# A minibinder for rice eIF(iso)4E-2, mutation by mutation

Our target is eukaryotic translation initiation factor isoform 4E-2 from Oryza sativa subsp. japonica.

Target sequence: MAEVEAAPIAAAETPEVAAAEGAAAAKAPHKLHRQWAFWYDIQSKPKPGAAWGTSLRKAYTFDTVEEFWGLYDQIFRPSKVTVNADFHLFKAGVEPKWEDPECANGGKWTVPCSRKTTLENMWLETLMALIGEQFDESEEICGVVASVRQRGDKLALWTRTASNEAVQVNIGKKWKEIVDYNDKMVYSFHDDAKREKPSRGGRYNV

Starting minibinder: MKKETIEELIELLVFIIAAMPPDNDDETIIRKATKAVRYFKIPFDDEGDEFTDEEIDAIVEEALRRYREAQQ

Folding the sequences together gives this model.
Amino acid sequence: MAEVEAAPIAAAETPEVAAAEGAAAAKAPHKLHRQWAFWYDIQSKPKPGAAWGTSLRKAYTFDTVEEFWGLYDQIFRPSKVTVNADFHLFKAGVEPKWEDPECANGGKWTVPCSRKTTLENMWLETLMALIGEQFDESEEICGVVASVRQRGDKLALWTRTASNEAVQVNIGKKWKEIVDYNDKMVYSFHDDAKREKPSRGGRYNV
Amino acid sequence: MKKETIEELIELLVFIIAAMPPDNDDETIIRKATKAVRYFKIPFDDEGDEFTDEEIDAIVEEALRRYREAQQ
Repeated sequence: MAEVEAAPIAAAETPEVAAAEGAAAAKAPHKLHRQWAFWYDIQSKPKPGAAWGTSLRKAYTFDTVEEFWGLYDQIFRPSKVTVNADFHLFKAGVEPKWEDPECANGGKWTVPCSRKTTLENMWLETLMALIGEQFDESEEICGVVASVRQRGDKLALWTRTASNEAVQVNIGKKWKEIVDYNDKMVYSFHDDAKREKPSRGGRYNV
Repeated sequence: MKKETIEELIELLVFIIAAMPPDNDDETIIRKATKAVRYFKIPFDDEGDEFTDEEIDAIVEEALRRYREAQQ
């Protein structure tokens, strides 16, 4: 008697009941290689002294193909946002900010986007490549950020070990092909972003 | 048995196609959907055999056909 009363959802969601009704009827979802998280930061503007990421929100963590496409379709289409928003897809357990231990010694490849259709295409191509593990240096990937701004959009691929030039160049070349970008692409160290005046615009290029 | 795996993939692809930007033309949809099949390495049968490029093309085209039919 206590089992029925104590956990009606658990009883309806128990492995035996779920296997009989949910798992068999719903078809098994297709697992990704790893867990990912979508994050967003809308209407956030940095203030002097304000902690970056106070408006940053983790929206969802997922590990299936079906979850990815449902989330992409419903929420994380940067082309549908007016201005001043960041959208992030990062490995689960890695926060999309340079203070995170996985990002602290890292950097990013950056691609500017002049049109919303170009941003949306590069965004989706990058998301598919990330969740499909298309980078040989998969452990170096932190995530990707789409930044929607009035002055122009951009896409940034964040990587873990900025000082390893050979690895970052290989990633940059692959990513350049994935997004079909034909101009010079620049790699910047997160540490260099602390400077008030950019010294060189980037450490590597492809 | 492979038929059930193909049907399952077609159903997944219809779902994927529905999530894509609605202003894409058919050629673009086919290219991205084919890429999704290849990137995600979805198993095809109990034996773990991979679909050929020709089989993937046919499956994606059938998924798009079904999607378009449902929109009418």

Every structure and binding effect we discuss is computed, and none is measured.

## P to N at position 21

We begin with P to N at position 21, in a binder loop where the proline rests against target R77 and E120. Predicted binding is greatly reduced, and the variant cannot be placed reliably on the target. Perhaps the loop needs proline's rigid ring to hold its shape. We keep the starting design.

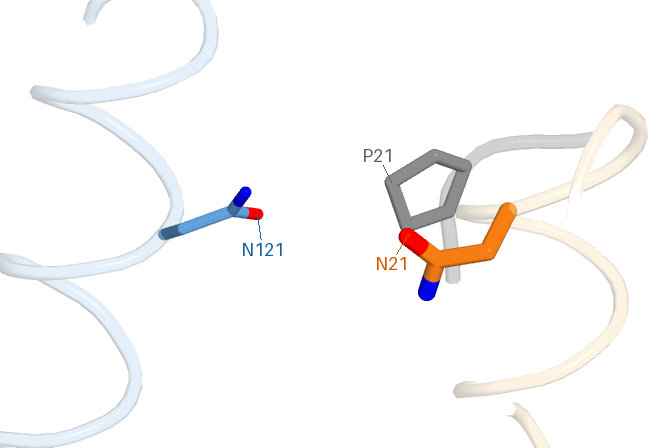
P to N at position 21 with target N121, the old binder overlaid on the new pose; the old side chain is gray, the new orange and the target blue. Here and below, any dashes link polar atoms that lie close in one sampled model; the description keeps to bonds found in a majority of the models.

## I to A at position 16, D to E at position 23, Y to F at position 39

Now take three mutations together. Binder I16 touches target W69, binder D23 has no steady partner, and binder Y39 lies against target M128, A129 and Q134. The variant badly underperforms in silico and is dropped. With no trustworthy pose, we cannot tell which mutation is responsible.

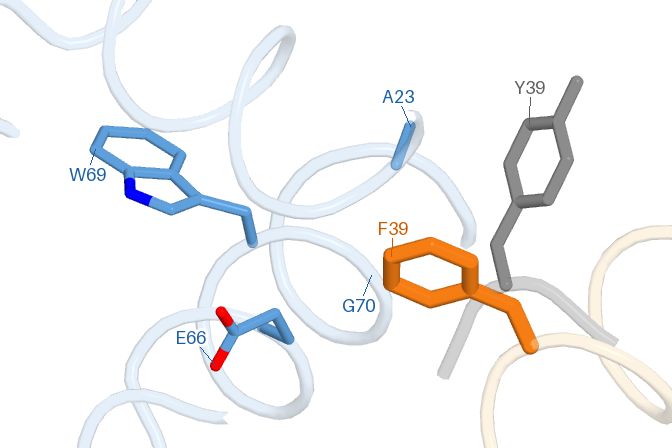
Y to F at position 39, the old binder overlaid on the new pose, with target A23, E66, W69 and G70.

## M to L at position 20, Y to F at position 39

Here binder Y39 again loses its hydroxyl, while loop residue M20, which touches target W69, becomes branched. The pair is predicted to be very harmful, so we discard it. No dependable pose emerges. It is tempting to blame the recurring phenylalanine, but neither variant isolates it.

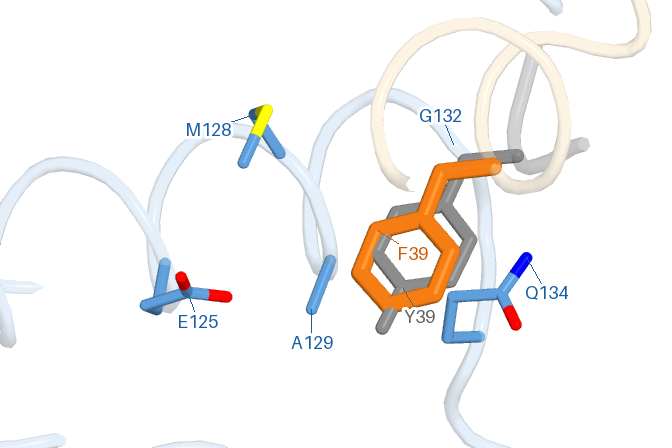
Y to F at position 39, with target E125, M128, A129, G132 and Q134.

## I to P at position 42

Binder I42, in the second helix, leans on target H30. With proline there, predicted binding is reduced, and the starting design stays. The proline only grazes target H30, which binder E8 now engages, and contacts with target E66, D73 and E120 are lost. Proline restricts the backbone and may, in this sequence, disturb how the helices sit.

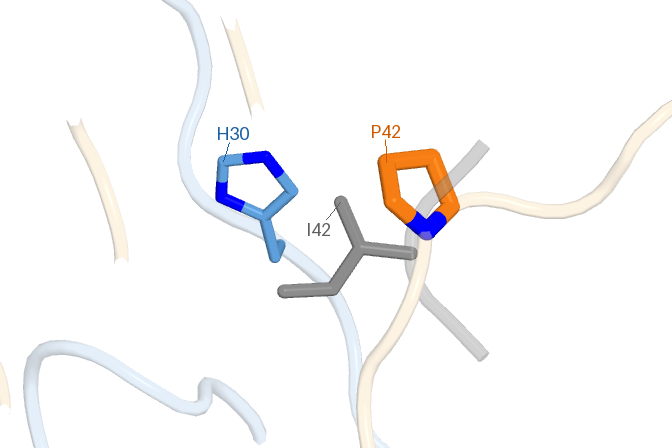
I to P at position 42, with target H30.

## F to Q at position 15, P to Y at position 43

Binder F15, in the first helix, touches target E66, while binder P43 has no steady contact. This variant outperforms the start in silico and becomes the best design so far.

Neither new residue holds a steady target contact, and binder L12 and R31 lose their contacts with target H30 and E125 respectively. The contacts therefore don't explain the gain, and we cannot divide the credit.

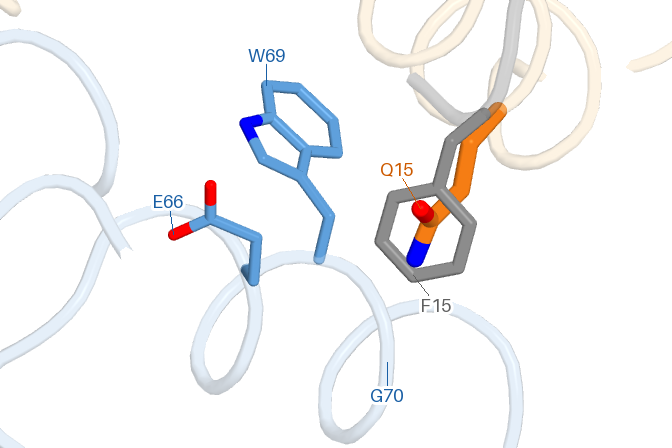
F to Q at position 15, with target E66, W69 and G70.

## K to I at position 32

Binder K32 hydrogen bonds to target N121, something an isoleucine side chain cannot do. Predicted binding is improved, and we carry the mutation forward.

The isoleucine packs against target N121 and E125, and the binder shifts: its L12 meets target W69, its A19 target Y72, and its P21 target T117. A compact nonpolar side chain may allow a better seating than the long, charged lysine.

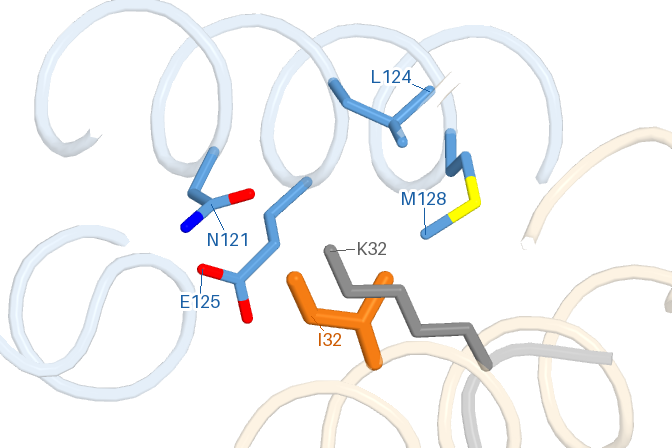
K to I at position 32, with target N121, L124, E125 and M128.

## F to D at position 44

In the best design so far, binder F44 rests on target H30 and V65. Aspartate is predicted to be harmful and is not kept. It finds no steady partner, and neighboring binder Y43 loses target L32 and V65. A negative charge may be poorly suited to the edge of this nonpolar patch.

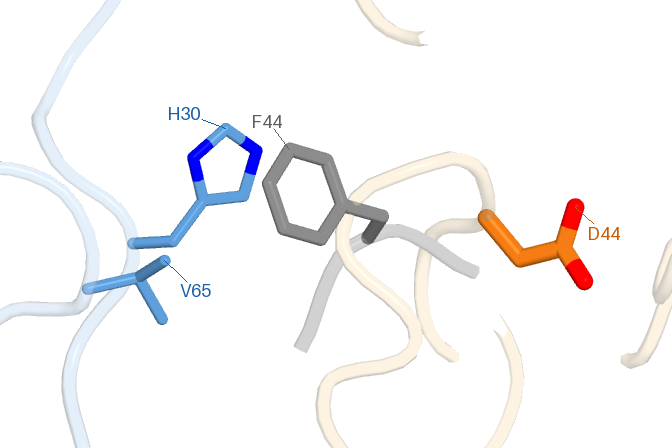
F to D at position 44, with target H30 and V65.

## M to L at position 20, N to Y at position 24, F to M at position 44

Binder M20 brushes target L124, binder N24 hydrogen bonds to target N121, and binder F44 covers target H30 and V65. Changing all three reduces predicted binding, so we move on without them.

The pose shifts. The leucine reaches target W69 and R77, but the tyrosine loses the hydrogen bond and the methionine has no steady contact. The losses may outweigh the gains.

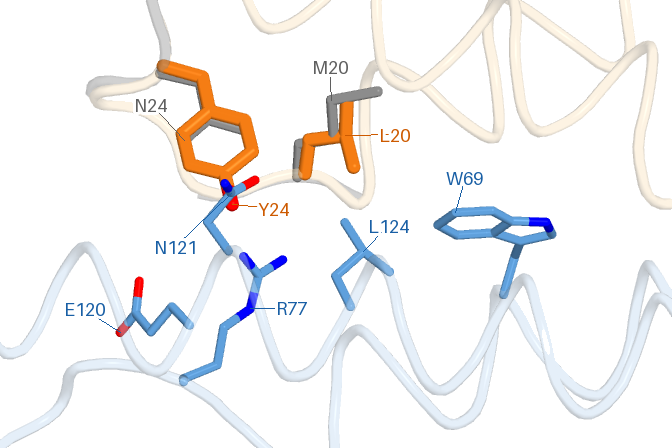
M to L at position 20 and N to Y at position 24, the old binder overlaid on the new pose, with target W69, R77, E120, N121 and L124.

## E to K at position 8, L to H at position 12, F to I at position 44

Binder E8 forms a salt bridge with target K27 and a hydrogen bond with target H30. Binder L12 sits on target W69, and binder F44 on target H30 and V65. With all three replaced, predicted binding is essentially unchanged, and the best design so far stands.

In a shifted pose, the lysine touches target A25, the histidine keeps target W69 and hydrogen bonds to the backbone of target A23, and the isoleucine has no steady partner. New contacts seem to compensate for lost ones.

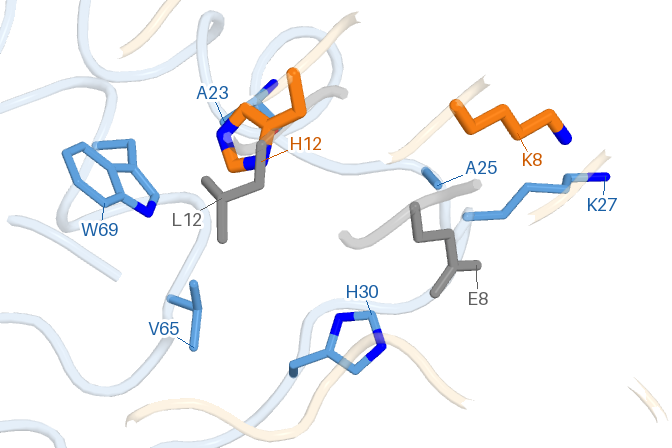
L to H at position 12 and E to K at position 8, with target A23, A25, K27, H30, V65 and W69.

## Y to N at position 39

What happens if binder Y39, spread across target M128, A129 and Q134, becomes a small amide? The mutation is predicted to be harmless, though it is not adopted. Asparagine still reaches target M128 and Q134, suggesting that an aromatic ring is dispensable here.

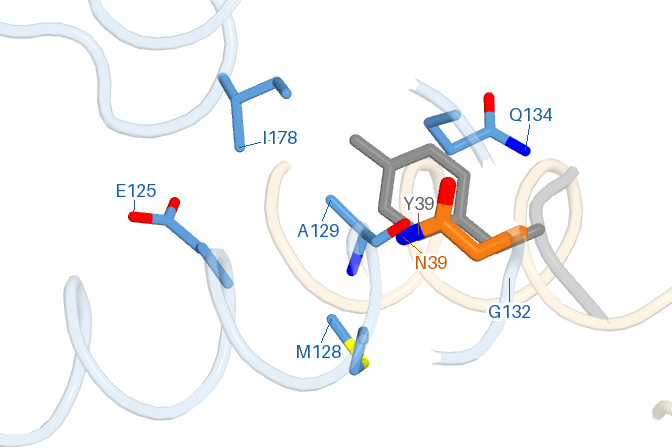
Y to N at position 39, with target E125, M128, A129, G132, Q134 and I178.

## D to H at position 23

Back in the loop, binder D23 only grazes target T117. The histidine variant underperforms in silico and is set aside. Histidine makes no steady contact, and the pose shifts, separating binder L12, A19 and P21 from target W69, Y72 and T117 respectively. Aspartate may matter mainly by shaping the loop.

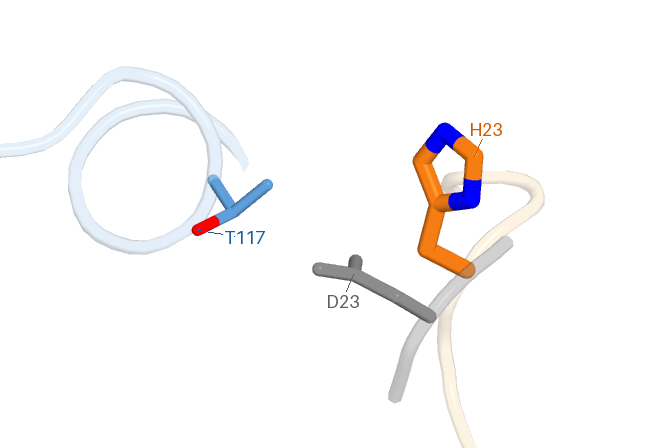
D to H at position 23, with target T117.

## E to N at position 8

This mutation shortens and neutralizes binder E8, the partner of target K27 and H30. Predicted binding is sharply reduced, so glutamate stays.

Asparagine scarcely reaches target K27, and both the salt bridge and the hydrogen bond disappear. They may help anchor the first helix. Remember, though, that lysine is tolerated here alongside two other mutations, perhaps because that variant finds substitute contacts.

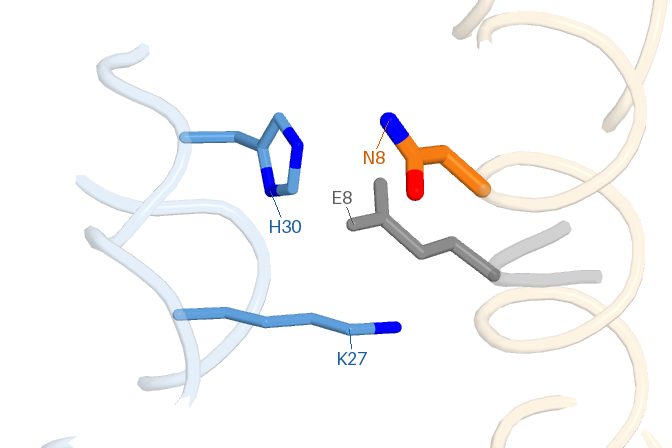
E to N at position 8, with target K27 and H30.

## I to K at position 32, F to I at position 44

Binder I32, against target N121 and E125, reverts to lysine, while binder F44, against target H30 and V65, loses its ring. The combination is predicted to be harmful and is dropped.

Lysine hydrogen bonds to target N121 and forms a salt bridge with target E125, yet the pose shifts and the new isoleucine has no steady contact. This fits the idea that isoleucine at 32 seats the binder better, although position 44 may contribute.

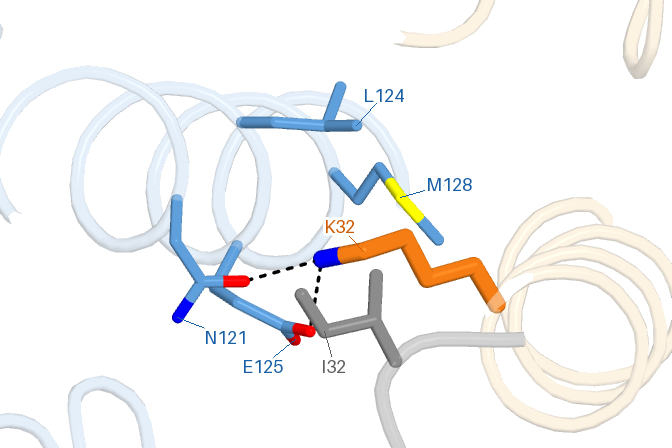
I to K at position 32, with target N121, L124, E125 and M128.

## P to L at position 21

Binder P21 now nestles among target T117, E120 and N121. Leucine, also nonpolar but larger and more flexible, underperforms by a wide margin in silico, and we retain proline. Of those partners, leucine keeps only E120, and the first helix's contacts rearrange. As with asparagine, the likely problem is losing the compact, rigid ring.

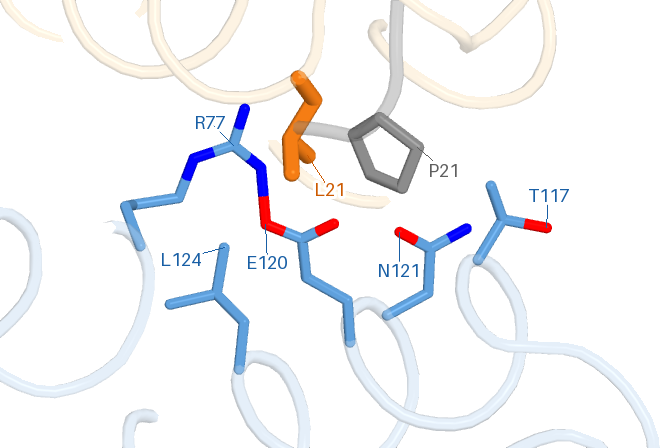
P to L at position 21, with target R77, T117, E120, N121 and L124.

## Y to P at position 43

In the best design so far, binder Y43 touches target K31, L32, V65 and G132 and hydrogen bonds to the backbone of target I131. Restoring the original proline reduces predicted binding, so tyrosine remains. Proline reaches only target H30, and binder F40 loses target W69. In this pose, the tyrosine's broad ring and hydrogen bond probably earn it its place.

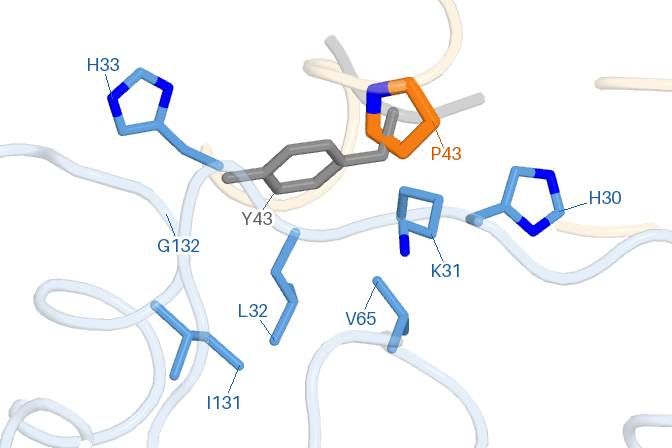
Y to P at position 43, with target H30, K31, L32, H33, V65, I131 and G132.

## I to W at position 16, Y to H at position 39, Y to F at position 43

Binder I16, on target W69, grows much larger. Binder Y39, on target M128, A129 and Q134, gets a smaller ring, and binder Y43, bonded to the backbone of target I131, loses its hydroxyl. Together these are predicted to be very harmful, and none is kept. The pose is too uncertain to read, so crowding at 16 and a lost hydrogen bond at 43 are only possibilities.

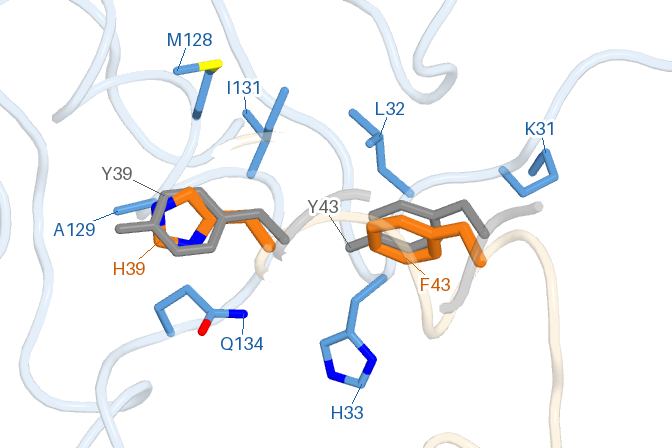
Y to F at position 43 and Y to H at position 39, with target K31, L32, H33, M128, A129, I131 and Q134.

## P to H at position 21, T to Q at position 28

Binder P21 contacts target T117, E120 and N121, while binder T28 just brushes that same N121. Predicted binding is greatly reduced, with no reliable placement, and we discard the variant. We cannot separate the two mutations, but the result agrees with the other replacements of this proline.

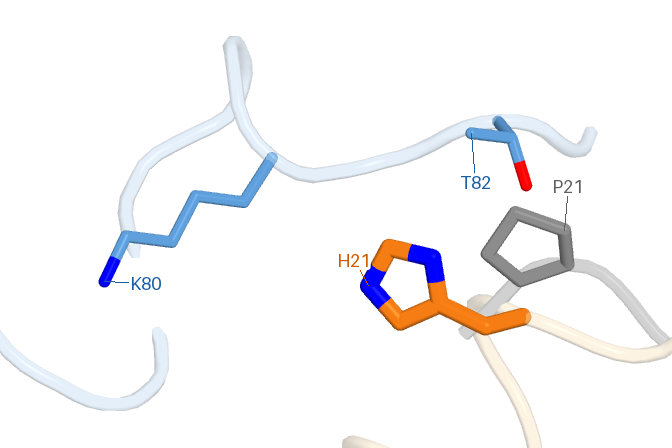
P to H at position 21, the old binder overlaid on the new pose, with target K80 and T82.

## I to A at position 16

Now binder I16, resting on target W69, is trimmed to alanine on its own. The mutation is predicted to be helpful, giving a new best design so far.

Alanine still touches target W69, binder Q15 joins it there, and binder R31 gains a salt bridge with target D180. A small side chain may let the helix settle around the tryptophan. Notice that this mutation also appears in an earlier, poorly performing trio, with different companions and a different parent.

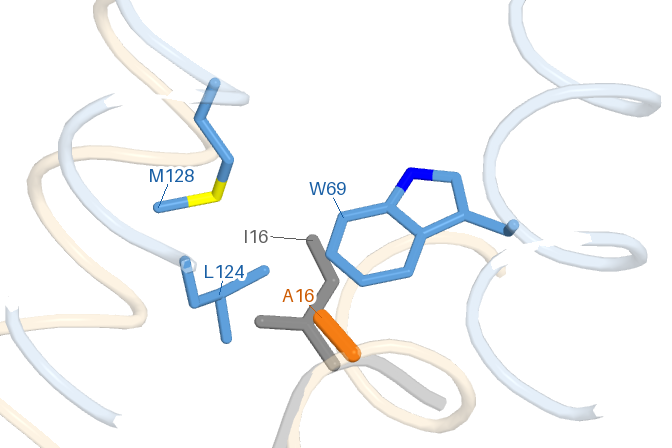
I to A at position 16, with target W69, L124 and M128.

## I to P at position 42, F to I at position 44, E to T at position 50

Binder I42 now only skims target G132, binder F44 lies on target H30 and V65, and binder E50 has no steady contact. Predicted binding is slightly improved, and we keep all three.

The new isoleucine retains target H30, while the proline and threonine have no steady partners. Binder Y43 gains packing on target G132 and loses target K31. These contacts don't clearly explain the small gain. Since proline at 42 alone underperforms in the starting design, its effect may depend on context.

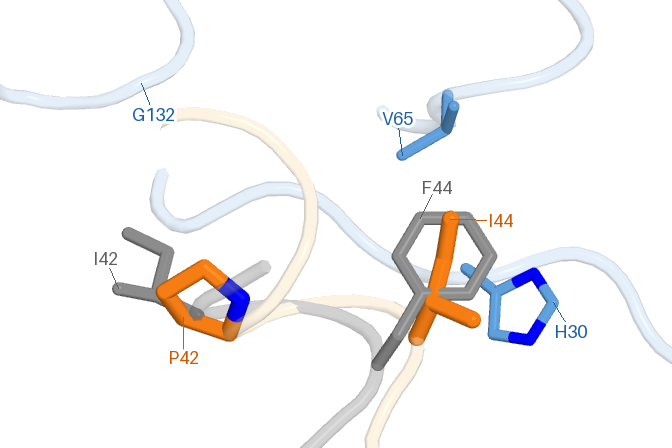
F to I at position 44 and I to P at position 42, with target H30, V65 and G132.

## The resulting design and what the target favors

That variant is our overall best. It far outperforms the start in silico, and its interface is predicted with confidence.

Final sequence: MKKETIEELIELLVQAIAAMPPDNDDETIIRIATKAVRYFKPYIDDEGDTFTDEEIDAIVEEALRRYREAQQ

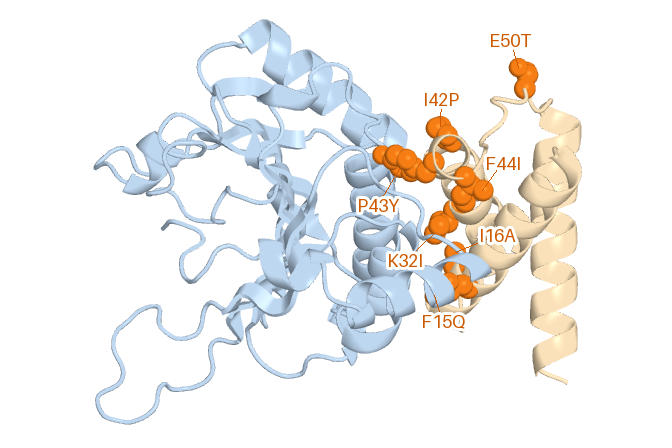
The whole final complex, with the target pale blue, the binder pale orange and side chains that differ from the start as orange spheres.

So what do the predictions favor? At the center, binder F40 lies on a nonpolar patch formed by target V65, F68, W69, M128 and I131, though no variant tests it. Beside it, they favor tyrosine at binder position 43, which packs while hydrogen bonding to the target backbone at H33 and I131. Binder L12, Q15 and A16 surround target W69, with small alanine preferred at 16.

Around target N121, they favor a rigid proline at binder position 21 and nonpolar isoleucine at 32, with D23 and N24 retained in the loop. Polar contacts complete the modelled interface: binder E8 bonds to target H30, and binder R31 and K35, both untested, pair with acidic target E125 and D180. Binder position 39 accepts either tyrosine or asparagine.

On the binder, the predictions argue against replacing P21, against histidine at 23, asparagine at 8 or aspartate at 44, and against returning to lysine at 32 or proline at 43. Bulk at 16 is suspect too, although tryptophan appears there only alongside other mutations.